# Substitutions in a minibinder against a Pseudomonadota transcriptional repressor

The target was a transcriptional repressor from Pseudomonadota, or possibly one domain of it.

Target sequence: MTTCQHHRCQHQALQVAEQRCAEAKVRFTPQRKKVFSIIWQSHKALTASEIIAQMENKQPPITYRALQFLQQMGLVHHINSLNAYVGCPHALHSHTGHMLVCTKCHVVQELDPPTTLQTLTVAAKRHGFQPQQTTIETLGLCPQCA

Starting binder sequence: SLRQGAREYRARSRKFAREIREAYREYRGRLAAGMDPEKARDAYLDEVDTAIAYFEYFLMMLSKRLQ

A model of the two together, with the target as the first chain:
């Protein structure tokens, strides 16, 4: 019997979420846990509307508030080009991320952080910036949509 | 219109203020009735968070409409 790797990633993400909330002394409420679960179980970026549709409480303010909380805690990532949310294992543990985003099917694939992201951080520091986060979104077509 | 938006903002702000006052009053009442203090605090924080969620959503929708 082969072990499902997706469950391990979700389990690790949940452990990080619980620990981060405990350290910050904030409540990881059932609504926040549900939104977190919906996002981290998805292989594609989800819009707020898609997340709301999967909530038991479908009132938009509840989902938007939970998304704001999850973003502030660094537990989900907002993809501006799609106005959508993903869970990214690497971005969860660092302030940097590189994501490939399919513009047709919205599947998202995270790459290992390249030296290019580190080089960008160094260059910003040489210009007197104090970088807080750096993300790269590469928009294109995945192998299935190309 | 700008005038209509200002009236809506004032009315919604008053509703938000009432919701916060009510949440606190209920919290105090639950403590007085002997509820576990931690449970009473959690209920209060949930009610406040909900009130904030609805007010923030209202502001977002109002802002979009005025632009």
């Amino acid at each position: 019997m082969t072990t499902c790797q997706h469950h391990r990633c979700q389990h690790q993400a949940l452990q990080v979420a619980e620990q981060r909330c405990a350290e910050a002394k904030v409540r990881f409420t059932p609504q926040r846990k549900k939104v977190f679960s919906i996002i981290w179980q998805s292989h594609k970026a989800l819009t707020a509307s898609e997340i709301i549709a999967q909530m038991e409480n479908k009132q938009p303010p509840i989902t938007y508030r939970a998304l704001q909380f999850l973003q502030q805690m660094g537990l989900v990532h907002h993809i501006n080009s799609l106005n959508a949310y993903v869970g990214c294992p690497h971005a969860l543990h660092s302030h940097t991320g590189h994501m490939l985003v399919c513009t047709k099917c919205h599947v998202v694939q995270e790459l290992d952080p390249p030296t290019t992201l580190q080089t960008l951080t160094v260059a910003a520091k040489r210009h007197g910036f104090q970088p807080q986060q750096t993300t790269i979104e590469t928009l294109g077509l995945c192998p299935q949509c190309a | 219109s700008l005038r209509q938006g200002a009236r809506e903002y004032r009315a919604r702000s008053r509703k938000f203020a009432r919701e916060i006052r009510e949440a606190y009053r209920e919290y105090r009442g639950r403590l007085a009735a002997g509820m576990d203090p931690e449970k009473a605090r959690d209920a209060y924080l949930d009610e406040v968070d909900t009130a904030i969620a609805y007010f923030e959503y209202f502001l977002m929708m109002l802002s979009k409409r005025l632009q």

All structures and binding outcomes here were predicted by computation, and none has been measured.

## Step 1: S63A

Ser63, in the binder's second helix, had no steady contact with the target. With S63A the design scored above the start in predicted binding, and the substitution was kept. Ala63 made no steady contact either, so any benefit was probably indirect, perhaps through alanine's greater preference for helices.

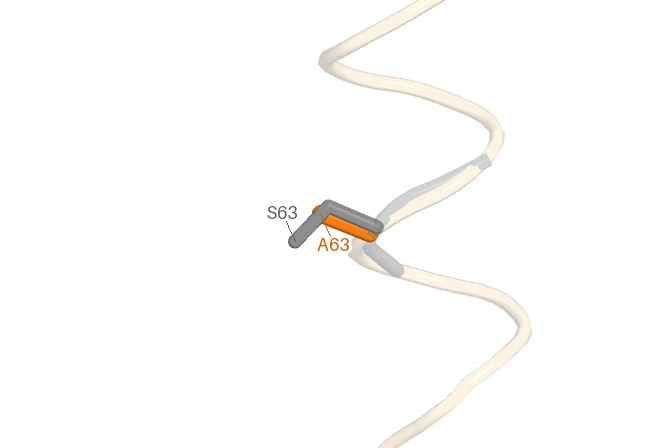
S63A, with no target residue near enough to draw; close-ups show old side chains in gray, new ones in orange and target residues in blue. Only one of the repeated predictions is pictured each time, with dashes for its possible hydrogen bonds; some don't hold up in repeat predictions, and the text doesn't count them.

## Step 2: Y57L

Binder Tyr57, also in the second helix, lay against Pro60, Pro61 and Tyr64 on a target helix. Y57L sent computed binding far down and was dropped. The binder could no longer be placed with confidence. Leucine probably could not replace the broad aromatic face that suits proline and tyrosine rings.

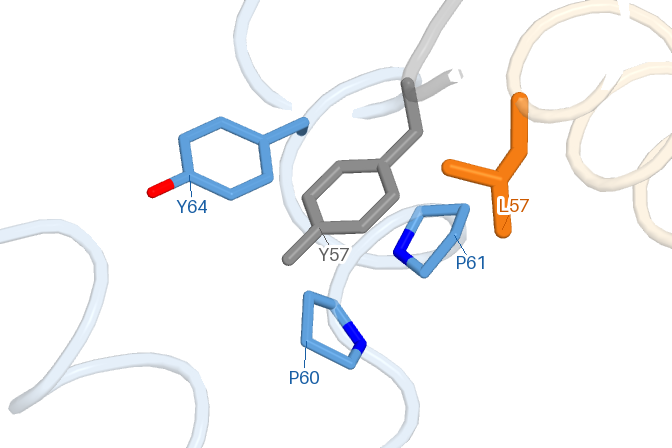
Y57L beside target Pro60, Pro61 and Tyr64.

## Step 3: R41K and Y54F

In the second helix, Arg41 had no steady target contact, while Tyr54 rested on target Pro61. R41K with Y54F was predicted to bind worse than the best design so far and was set aside.

Lys41 stayed out of the interface, and Phe54 touched target Gln59, Pro61 and Ile62. Binder Leu45 settled against target Arg27, but binder Asp42 lost its salt bridge to that arginine. The lost charge pair may have outweighed the added packing, though neither substitution could be singled out.

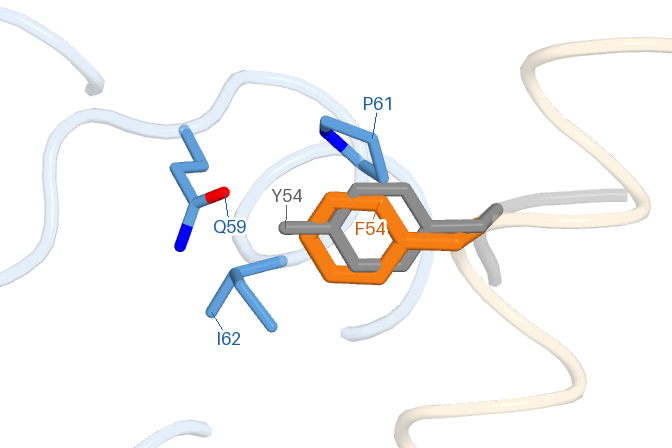
Y54F with target Gln59, Pro61 and Ile62.

## Step 4: E26N and D36S

Neither Glu26 in the binder's first helix nor Asp36 in its loop touched the target steadily. Together, E26N and D36S were predicted to be helpful, and both were carried forward. The new residues made no steady target contacts, so the interface offered no explanation for the gain.

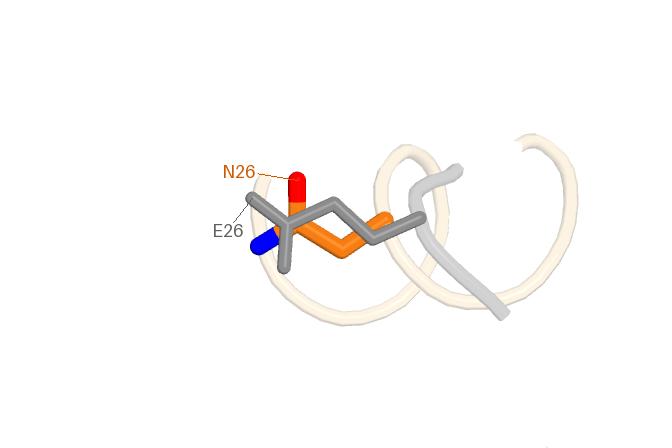
E26N, with no target residue within drawing distance.

## Step 5: D46W

Asp46, in the binder's second helix, formed a salt bridge with Arg27 in a target loop. The D46W variant was expected to be a much weaker binder and was discarded. Its position on the target became uncertain, plausibly because a bulky, neutral ring had replaced one of the arginine's charge partners.

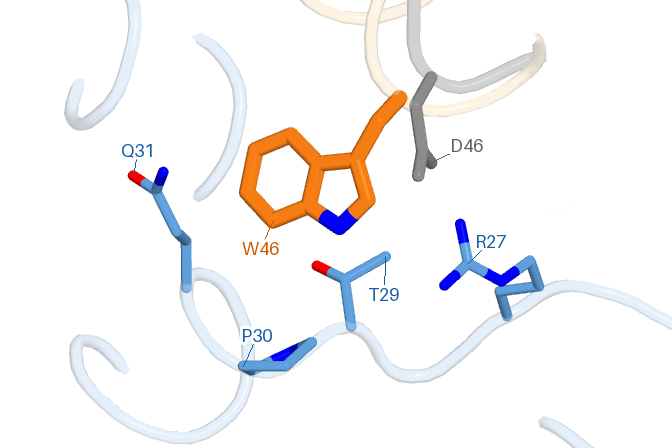
D46W near target Arg27, Thr29, Pro30 and Gln31.

## Step 6: L45E and E56D

Along the second helix, Leu45 only grazed target Arg27, and Glu56 formed a salt bridge with Arg65 on a target helix. Computed binding went up with L45E and E56D, and the pair joined the best design so far.

Glu45 made a new salt bridge to Arg27, while the shorter Asp56 kept the one to Arg65. Binder Asp42 also gained packing and a backbone hydrogen bond with Arg27. Surrounding that arginine with acidic groups was a likely source of the gain, although neither substitution was tested alone.

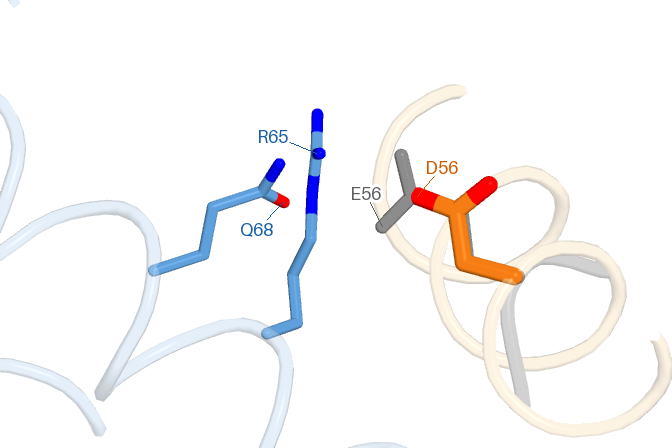
E56D beside target Arg65 and Gln68.

## Step 7: Y57F and M60F

Binder Tyr57 covered target Pro60, Pro61 and Tyr64, and binder Met60, a helical turn further on, leaned on Tyr64. Combining Y57F and M60F gave a design that scored below the best design so far in predicted binding, and neither was retained.

Phe57 preserved all of tyrosine's partners, and binder Tyr54 picked up target Ile62, but Phe60 had no steady contact. A flexible methionine may reach Tyr64 more easily than a rigid ring, though the missing hydroxyl at position 57 could also have mattered.

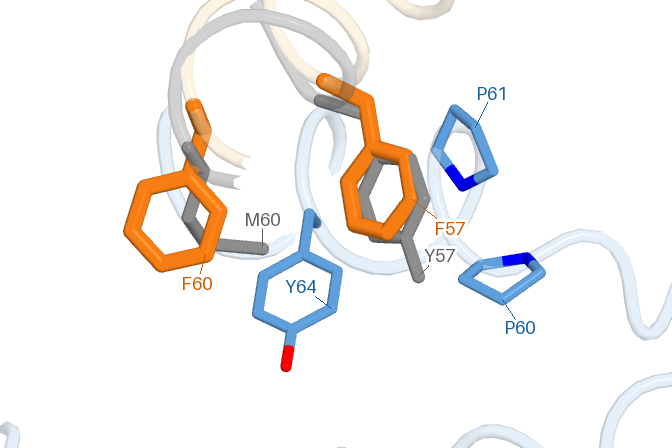
Y57F and M60F facing target Pro60, Pro61 and Tyr64.

## Step 8: D56K and Y57L

Binder Asp56 paired with target Arg65, and its neighbor Tyr57 sat against target Pro60, Pro61 and Tyr64. D56K with Y57L was predicted to bind far worse and was rejected. No reliable bound arrangement emerged. Lysine would be expected to repel Arg65, but Y57L alone had already caused such a loss, leaving the effect of the charge reversal unknown.

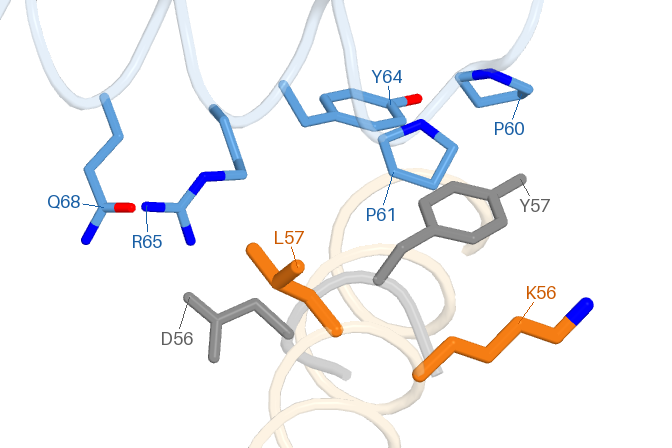
D56K and Y57L with target Pro60, Pro61, Tyr64, Arg65 and Gln68.

## Step 9: D42Y and Y57R

Asp42, in the binder's second helix, held target Arg27 through a salt bridge, a backbone hydrogen bond and packing. Binder Tyr57 met the target's Pro60, Pro61 and Tyr64. With D42Y and Y57R, computed binding went down sharply, and the pair was dropped.

The model gave no trustworthy placement. Removing an acid beside Arg27 and putting a positive charge on a largely nonpolar patch could each have contributed.

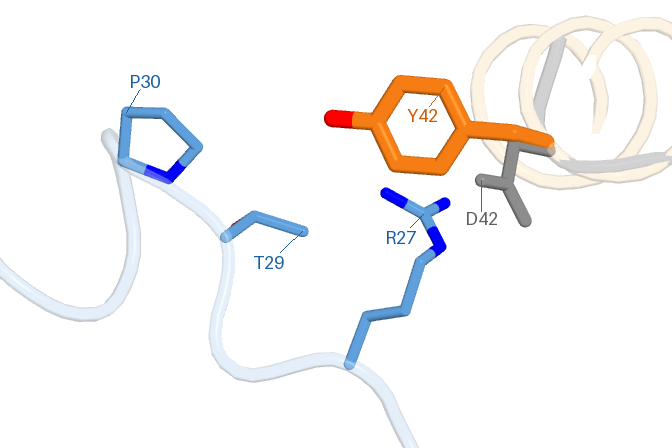
D42Y, overlaid on the earlier design's pose, near target Arg27, Thr29 and Pro30.

## Step 10: D49S and Y57L

Midway along the second helix, Asp49 formed salt bridges with target Arg32 and Arg65 and lay against the latter. Binder Tyr57 still contacted target Pro60, Pro61 and Tyr64. D49S plus Y57L was predicted to be very harmful and was not kept.

The binding position was again unresolved. Serine cannot balance the arginines' charge, but the presence of Y57L obscured what that cost.

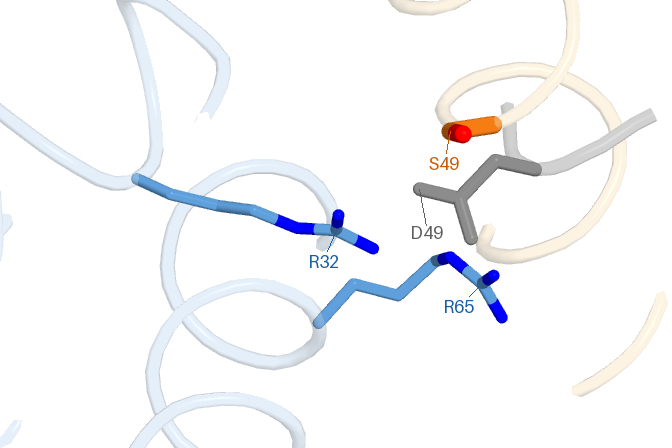
D49S beside target Arg32 and Arg65.

## Step 11: A53K

Ala53, in the binder's second helix, nestled against target Pro61 and Arg65. A53K was expected to make a far weaker binder and was discarded. The complex could not be modelled confidently, probably because lysine was too long for this tight spot and brought a positive charge close to Arg65.

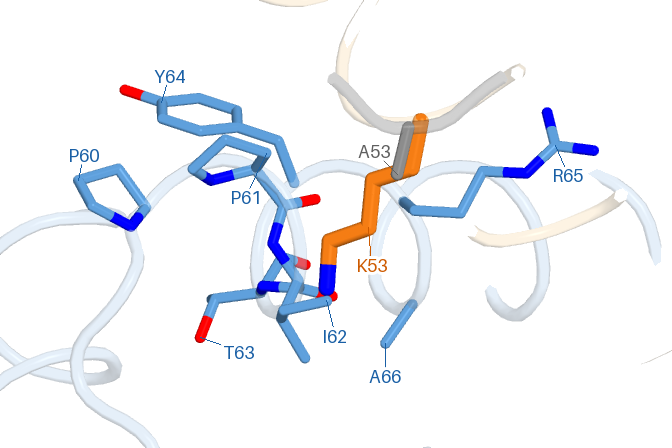
A53K, superimposed on the earlier design's pose, with target residues Pro60 through Ala66.

## Step 12: D42L

Binder Asp42 engaged target Arg27 by charge, backbone hydrogen bonding and packing. On its own, D42L scored far below the best design so far in predicted binding and was dropped. Leu42 still touched Arg27, but the salt bridge and hydrogen bond were gone, suggesting that a similarly sized nonpolar side chain was not enough.

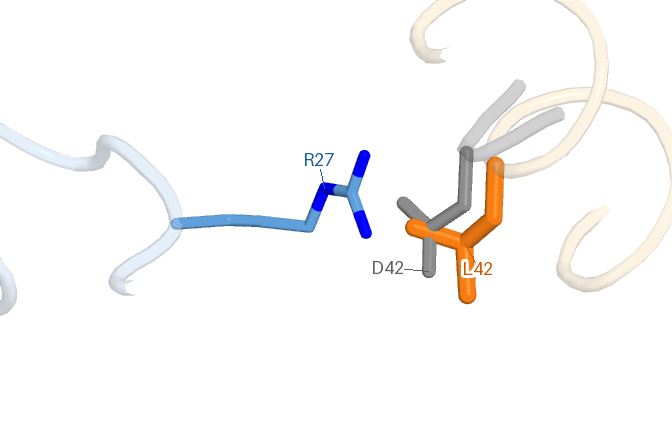
D42L next to target Arg27.

## Step 13: D42W

D42W replaced the same binder aspartate, with its salt bridge and other contacts to target Arg27. It was predicted to bind worse and was not adopted.

Trp42 kept the packing and backbone hydrogen bond, which may explain why the loss was milder than with leucine. It could not form a salt bridge, however, and binder Glu45 lost its own bridge to Arg27.

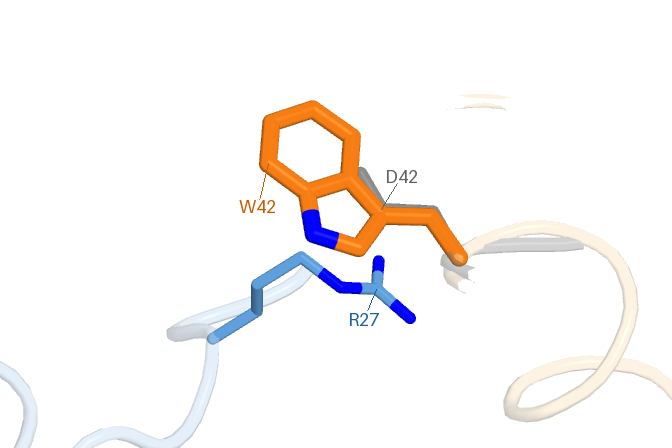
D42W next to target Arg27.

## Step 14: Y54F and M60F

Binder Tyr54 touched target Pro61, and binder Met60 touched target Tyr64. Computed binding went down when Y54F and M60F were combined, so both were left behind.

As in earlier steps, Phe54 reached target Gln59, Pro61 and Ile62, while Phe60 lacked a steady partner. The wider contact at position 54 may not have made up for losing Tyr64, but neither substitution was isolated.

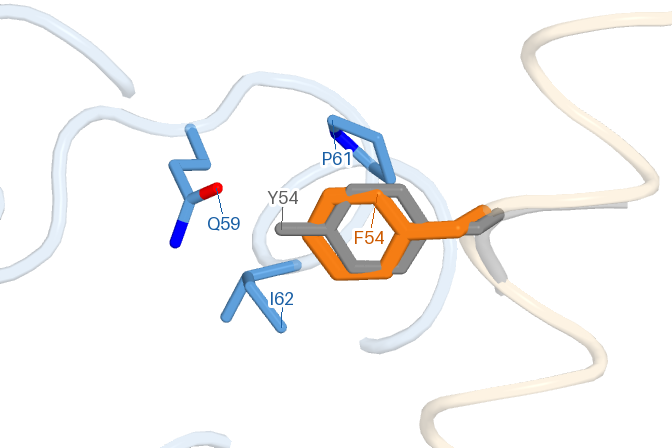
Y54F against target Gln59, Pro61 and Ile62.

## Step 15: D46L and Y57F

Binder Asp46 supplied a salt bridge to target Arg27, and binder Tyr57 rested on target Pro60, Pro61 and Tyr64. The design with D46L and Y57F was expected to be a much weaker binder and was rejected.

It had no dependable position on the target. Because Phe57 had kept its contacts in step 7, losing the acid at position 46 was the likelier cause, consistent with D46W.

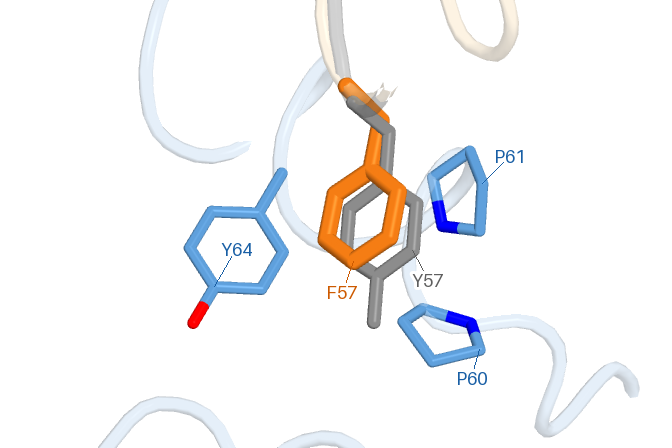
Y57F with target Pro60, Pro61 and Tyr64.

## Step 16: A53I

The methyl group of binder Ala53 fitted against target Pro61 and Arg65. A53I was predicted to be strongly harmful and was dropped. As with lysine, the binder could not be confidently positioned. Since isoleucine is uncharged, crowding was the simplest explanation for both results.

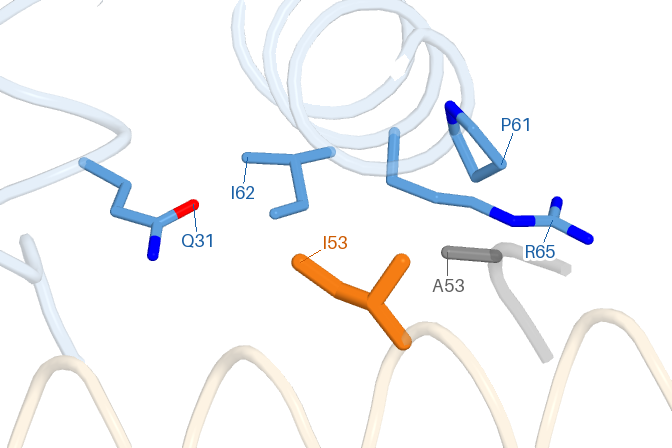
A53I among target Gln31, Pro61, Ile62 and Arg65.

## The final design

The best design overall came from step 6 and carried E26N, D36S, L45E, E56D and S63A. It was predicted to bind far better than the start, with a confidently modelled interface.

Final binder sequence: SLRQGAREYRARSRKFAREIREAYRNYRGRLAAGMSPEKARDAYEDEVDTAIAYFDYFLMMLAKRLQ

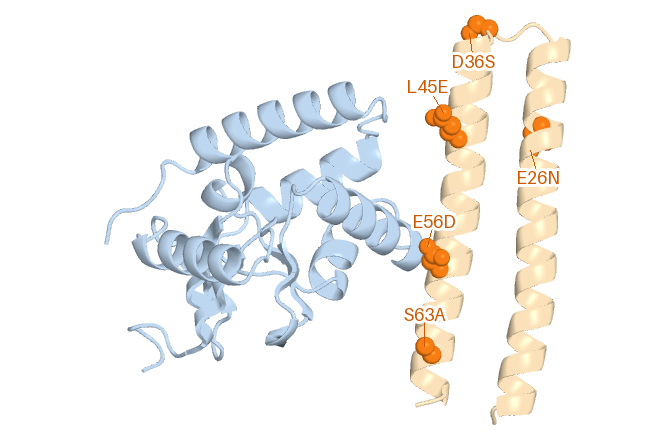
The final complex, with the target in pale blue, the binder in pale orange and side chains that differ from the start as orange spheres.

## What the predictions favor

The binder's second helix carried the interface. The predictions favored acidic side chains facing the target's arginines: Asp42, Glu45 and Asp46 around Arg27, Asp49 between Arg32 and Arg65, and Asp56 beside Arg65. Support was clearest at positions 42 and 46, since the others were changed only in pairs.

Nonpolar contacts completed the fit. The predictions favored a small alanine at binder position 53 and an aromatic ring, tyrosine in the best design, at 57 against target Pro60, Pro61 and Tyr64. Binder Ile52, never varied, lay along target Arg65, while binder Tyr54 and Met60 touched target Pro61 and Tyr64, respectively.

The changes to avoid, by these predictions, were hydrophobic replacements for Asp42 or Asp46, larger side chains at 53 and leucine at 57. Phenylalanine at 54, 57 or 60 appeared only in pairs that lowered computed binding, so it warranted caution without a firm verdict.